Mutations in a minibinder against a DUF371 protein

The target is a DUF371 domain-containing protein from Methanomicrobiales.

Target sequence: MKARDTVRARGHPLVQGTHPTTFEVTRDETLTLSGDCIIGIAADKGAADLDPNLRALLCDDRAVLTTRLVAGGQTVVVRSQGSAAFTLDHPADLVWRRSDFVSDRTVGIRSDHVAAALPREFIEALRRGEELVVELEAEIPEGT

Starting binder sequence: SREEMRRELREIIRRFRDAMRRLRAQLREVRRLMREVAGTGDEKAKKQLARAEYQVLDMMRDVQMVFAEDLERLYRKYIAQ

This is the structural model for those sequences.
């Protein structure tokens, strides 16, 4: 079973991309003190706005999430897990975590990339204010 | 080996300490700014700073969870065999 969605955001000069355990995309249009983890602002969707089929699949411990972060002609692929504990009801935020911590804005846990792992050229594209396209694909593998 | 385990443990602790030191400094700065705006009518700044505080606290909690997870992984790798 698979489901997809896309979130469009933009970078910002204050993006730092230095947080060692998360990254975030948000509908907020300003970025002041949270540039460690926030890599995209002015997103057109928060967790609650994601495709209903995608949200349903992600609320399962078997779910695998593939996130393609696209900016500046570059693509970074992040692999994460879903969780039965997800609520996906935050109106503004989307957070990917290395940990298994779940809050209302968590869209992926046990992620293999976090802000500090993103290539510096990718972060520089975001610091120039380039569009960030976030392509999401959730899947529950067969044979569970 | 015991030498490899000790090296990995030191690195886990160092990463945790470094991340928490930086985040505590960020939290102090956010809270200082919150105090500066508390007596003003700038409701937009108050909302933005409350959001910043929430984000820093969330980032700290996640670093703490990763620290616990890294220690468990180390235990499984070197001790629970």
């Amino acid at each position: 079973m698979k489901a997809r969605d896309t979130v469009r955001a933009r970078g910002h000069p204050l993006v730092q991309g230095t947080h060692p355990t998360t990254f975030e995309v948000t509908r907020d249009e300003t970025l002041t003190l949270s540039g460690d983890c926030i890599i995209g602002i002015a997103a057109d969707k928060g967790a609650a706005d994601l495709d209903p089929n995608l949200r349903a699949l992600l609320c399962d411990d078997r779910a695998v999430l593939t996130t393609r972060l696209v900016a500046g002609g570059q693509t970074v692929v992040v692999r994460s897990q879903g969780s039965a504990a997800f609520t996906l009801d935050h109106p503004a935020d989307l957070v990917w975590r290395r940990s298994d911590f779940v809050s209302d804005r968590t869209v992926g846990i046990r992620s293999d990339h976090v802000a500090a792992a993103l290539p510096r050229e990718f972060i520089e594209a975001l610091r120039r204010g380039e569009e960030l396209v976030v392509e999401l694909e959730a899947e529950i593998p067969e044979g569970t | 080996s015991r030498e490899e385990m000790r090296r990995e443990l030191r690195e886990i602790i160092r990463r945790f300490r470094d991340a928490m030191r930086r985040l505590r400094a960020q939290l102090r700065e956010v809270r200082r700014l919150m105090r500066e705006v508390a007596g003003t009518g700038d409701e937009k700044a108050k909302k933005q700073l409350a959001r910043a505080e929430y984000q820093v606290l969330d980032m700290m909690r996640d670093v703490q969870m990763v620290f616990a997870e890294d220690l468990e992984r180390l235990y499984r790798k070197y001790i629970a065999q």

All structures and binding effects described here come from computation, not from experiment.

What does D62Q, in the binder's second helix, do? It is predicted to be very harmful. The aspartate forms a salt bridge with target R97, hydrogen-bonds to T21 and S99, and rests against T22. With glutamine, the binder has no reliable placement, which suggests that a longer, neutral side chain cannot sustain this network. The starting design remains the parent sequence, the best so far and the basis for the next variant.

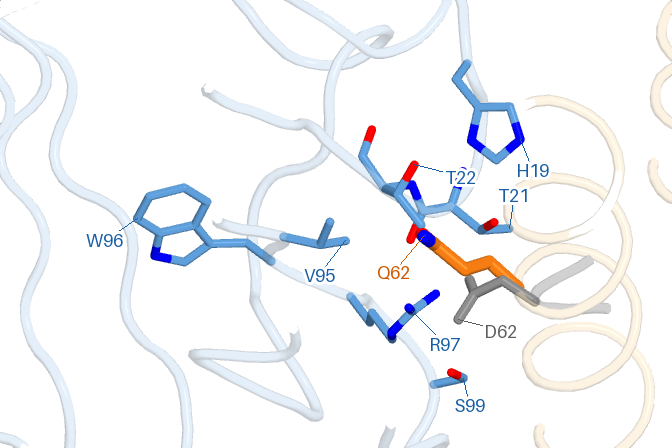
D62Q overlaid on the parent pose near target T21, R97 and S99, with the old side chain gray, the new one orange and target residues blue. Only one of the repeated predictions is pictured each time, with dashes for its possible hydrogen bonds; some don't hold up in repeat predictions, and the text doesn't count them.

How does D62L fare? The modelled interface deteriorates sharply, and the mutation is dropped. Leucine branches much as aspartate does, but it can neither pair with target R97 nor hydrogen-bond to T21 and S99. No convincing binding mode emerges, so shape alone seems insufficient.

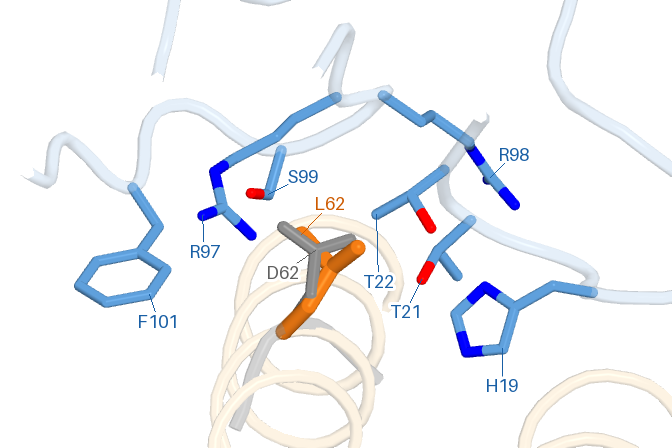
D62L overlaid on the parent pose near target T21, R97 and S99.

What follows from L33R in the binder's first helix? This mutation is computed to be favorable and enters the parent sequence. The leucine has no lasting contact with the target, whereas arginine hydrogen-bonds to the backbone of target T32. Its length and polar tip probably let it engage a loop that leucine cannot.

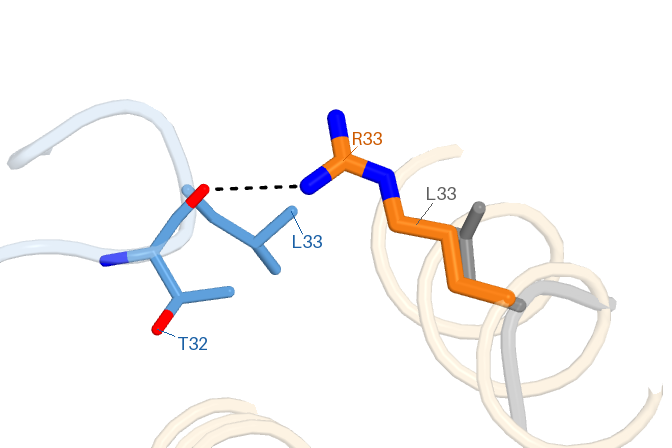
Binder L33R with target T32 and L33.

What is the effect of D58W in the second helix? It is computed to be highly unfavorable and is not kept. The aspartate forms salt bridges with target R97 and R105, while the tryptophan variant cannot be placed with confidence. Lost charge, added bulk or both could be responsible.

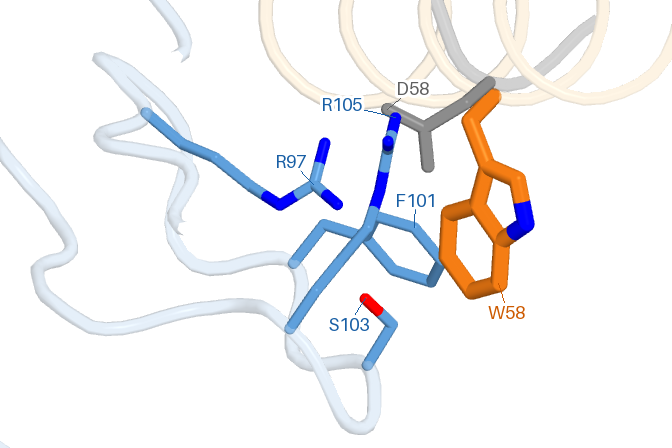
D58W overlaid on the parent pose near target R97 and R105.

What about M59I, one position along? The modelled interface deteriorates, so methionine stays. It lies against target H19 and C37, whereas isoleucine meets H19 and T22. Elsewhere, binder Q26 and Q55 lose hydrogen bonds while Y54 and D58 gain them. The branched side chain may seat the helix less well than flexible methionine does.

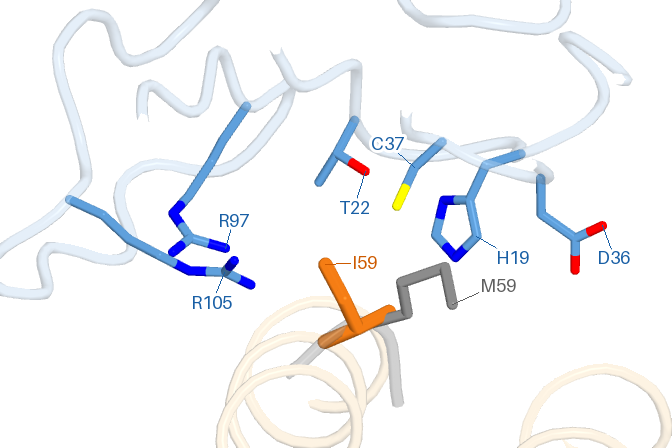
M59I with target H19, T22 and C37.

How does M65V, further along that helix, compare? It is predicted to be helpful and is carried forward. Methionine only grazes the target loop from S99 to F101, but valine settles against S99 and F101. Binder Y54 and D58 gain hydrogen bonds to target D104 and S103, although binder R22 and Q26 let go of target D36. A compact nonpolar group may fit this loop more closely.

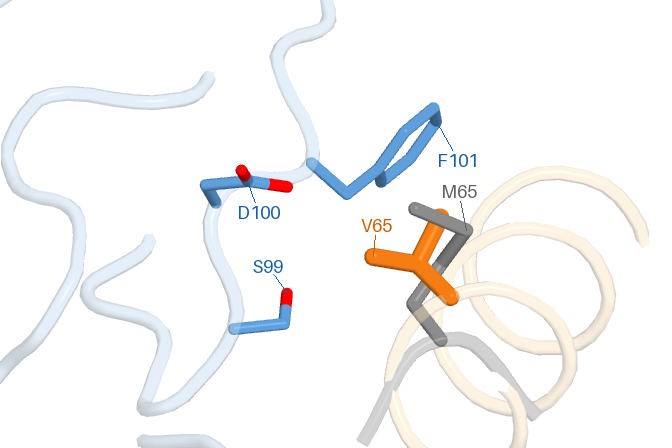
M65V with target S99, D100 and F101.

What happens with Q26K/Q55R, one mutation in each helix? The modelled interface improves, and both join the parent sequence. Neither glutamine engages the target much at this stage. Binder K26 adds a salt bridge to target D36 and a hydrogen bond to the backbone of target L33. Binder R55 forms salt bridges with target E24, D28 and D93, hydrogen-bonds to T26 and leans on I38. Matching these acidic patches plausibly outweighs repulsion from nearby target R105, but the gain cannot be assigned to either mutation alone.

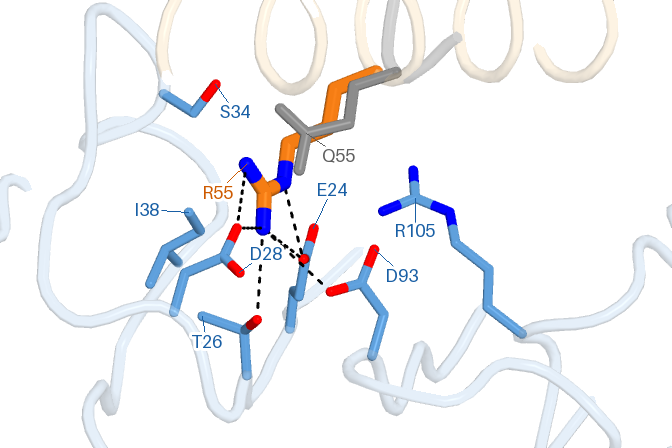
Q55R with target E24, T26, D28, D93 and R105.

What does R61K do in the second helix? It is predicted to be harmless but brings no gain, so arginine stays. Both side chains lie against target F101, suggesting that either long, basic residue can cover the ring.

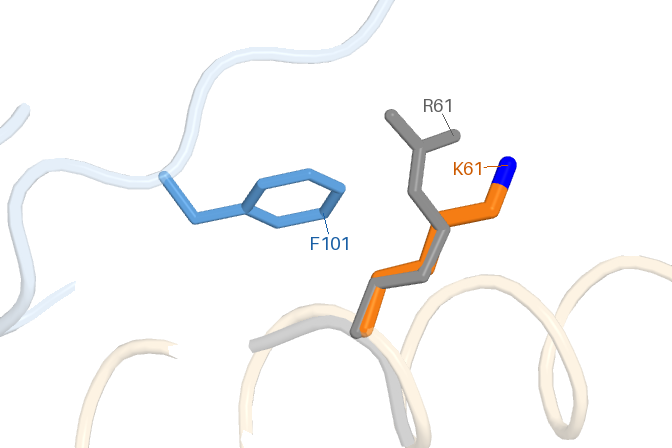
R61K with target F101.

How does the binder respond to D62G? The modelled interface deteriorates severely, and the variant is set aside. Without a side chain, glycine gives up the bonds to target T21, S99 and R97 and merely brushes F101. Binder M59 and E69 also lose packing. Crowding therefore seems unlikely to be the only problem with replacing D62.

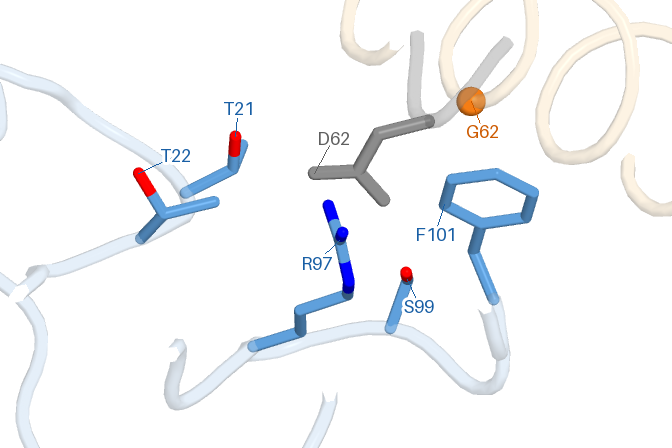
D62G with target T21, R97, S99 and F101.

And what of D62Y? It is computed to be strongly unfavorable, leaving the parent sequence as it is. Tyrosine keeps a hydrogen bond to target T21 and lies against R97 and F101, but the R97 salt bridge and S99 hydrogen bond disappear. Contacts shift elsewhere too, with binder R55 parting from target E24. Aromatic packing apparently cannot replace the charged network.

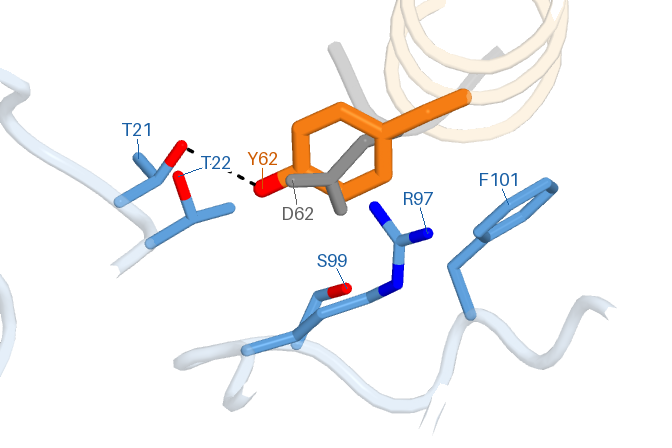
D62Y with target T21, R97, S99 and F101.

What comes of E69K, later in the second helix? The computed effect is about neutral, and glutamate is retained. It touches target S99 and hydrogen-bonds to the backbone of D100, despite their like charges. Lysine instead forms a salt bridge with target D100, while binder D62 loses its hydrogen bond to target T21. These gains and losses may cancel.

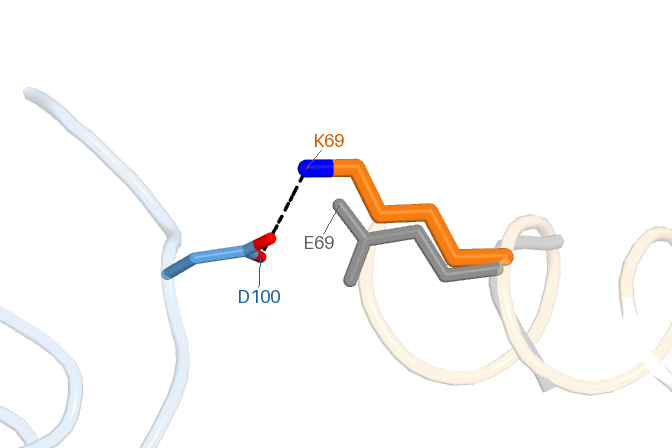
E69K beside target D100, with the old binder overlaid on the new pose.

How does D62K turn out? It is predicted to be very harmful and is discarded. No dependable pose is found. Lysine would put a positive charge where aspartate pairs with target R97 and bonds to T21 and S99, probably turning attraction into repulsion.

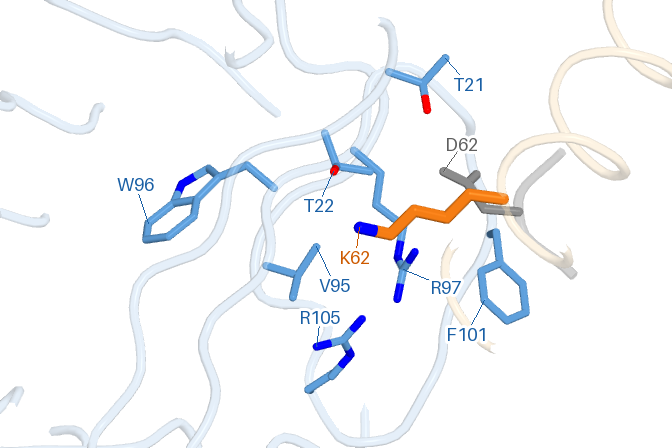
D62K overlaid on the parent pose near target T21, T22 and R97.

What is the result of D62W? The modelled interface deteriorates greatly, so aspartate stays. The variant's position on the target is uncertain, but a large, uncharged ring presumably cannot reproduce the bonds to target T21, R97 and S99. Together, the replacements suggest that this site needs a small, negatively charged side chain.

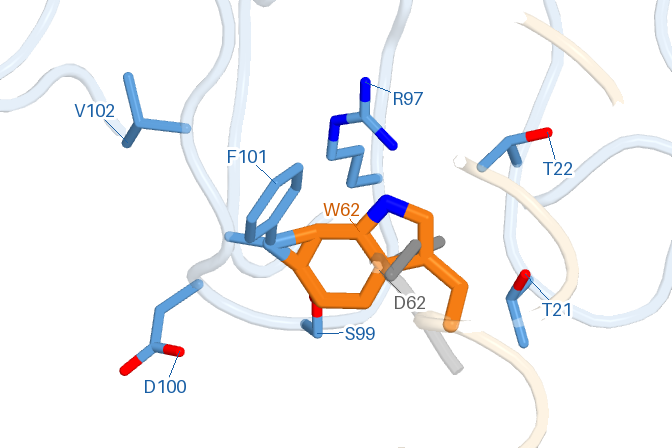
D62W with target T21, R97, S99 and F101.

What does L23E bring to the first helix? It is predicted to be helpful and becomes part of the parent sequence. Leucine makes no consistent target contact, and glutamate sits near the like charge of target D36. Binder Y54 gains packing against target D104, while binder K26 loses its backbone hydrogen bond and binder R51 its salt bridge to target D93. These contacts do not explain the improvement.

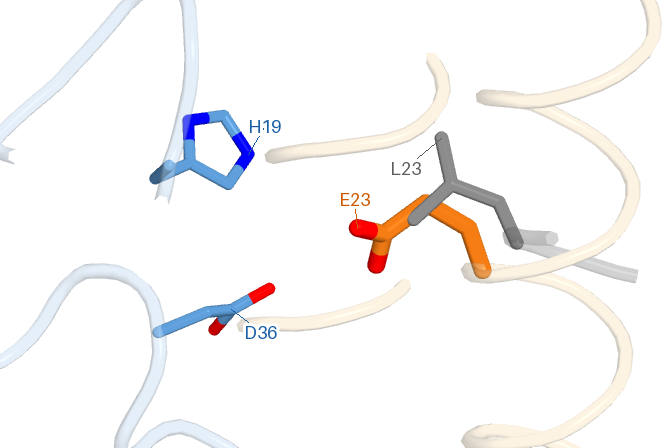
L23E with target H19 and D36.

Where does R51Q, in the second helix, leave the design? The modelled interface is about as good as before, and the mutation is not adopted. Arginine forms a salt bridge with target D28 and touches A92, whereas glutamine hardly reaches D28. That bridge seems dispensable, perhaps because binder R55 also pairs with target D28.

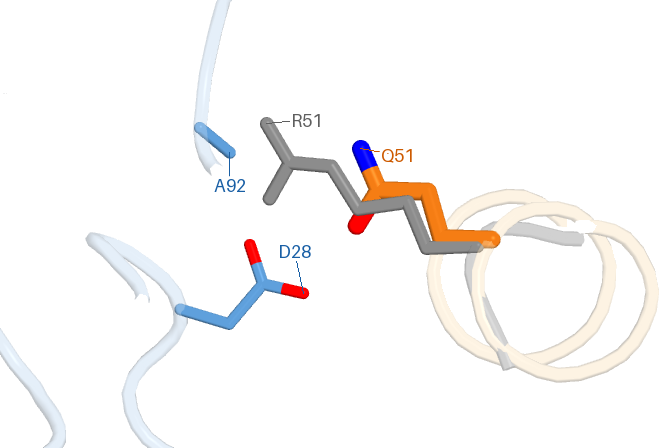
R51Q with target D28 and A92.

How does K26E in the first helix perform? It is computed to be unfavorable, so lysine remains. Lysine rests on target L33 and pairs with D36, while glutamate only skims L33 and S34. Binder Y54 and M59 also lose contact with target H90 and H19, respectively. This is consistent with a preference for positive charge at position 26.

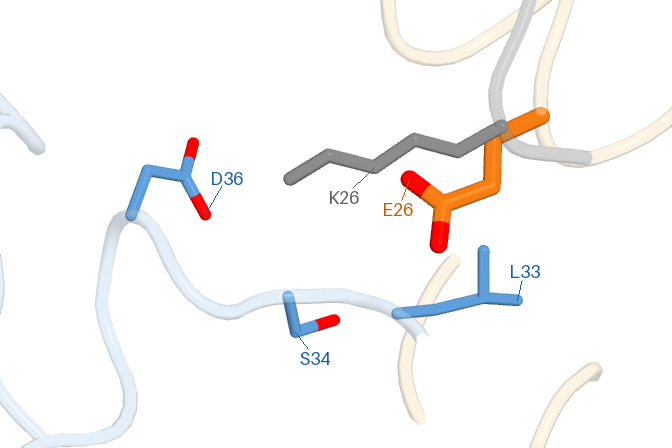
K26E with target L33, S34 and D36.

The best design overall carries L23E/K26/L33R/Q55R/M65V, with K26 replacing the original glutamine. It has a confidently modelled interface and is predicted to be far better than the start.

Final binder sequence: SREEMRRELREIIRRFRDAMRRERAKLREVRRRMREVAGTGDEKAKKQLARAEYRVLDMMRDVQVVFAEDLERLYRKYIAQ

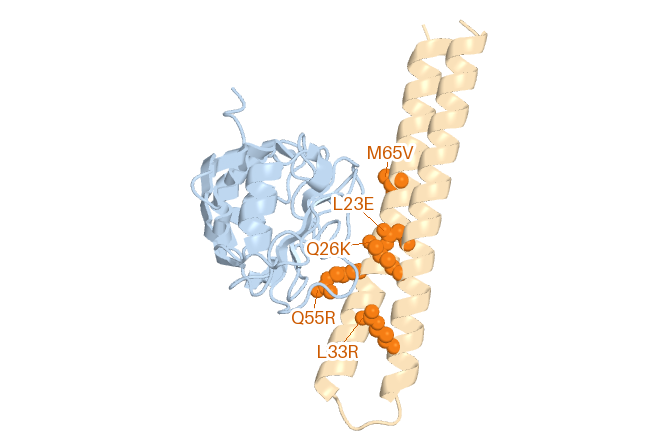
The whole final complex, with the target pale blue, the binder pale orange and side chains that differ from the start as orange spheres.

Against this target, the predictions favor a second helix anchored by two aspartates: D62 facing target T21, R97 and S99, and D58 facing target R97 and R105. Around them, they prefer methionine to isoleucine at binder position 59, near target H19, and compact valine at 65, against target F101. They also favor binder K26 and R55 together, opposite target D36 and the D28 and D93 patch, and arginine at binder position 33, beside the target's T32 and L33. Glutamate at 23 is favored for unclear reasons, while binder positions 51, 61 and 69 each tolerate the one alternative tried. The changes they weigh against are an acid at 26, isoleucine at 59 and, most strongly, tryptophan at 58 and every tested replacement of D62.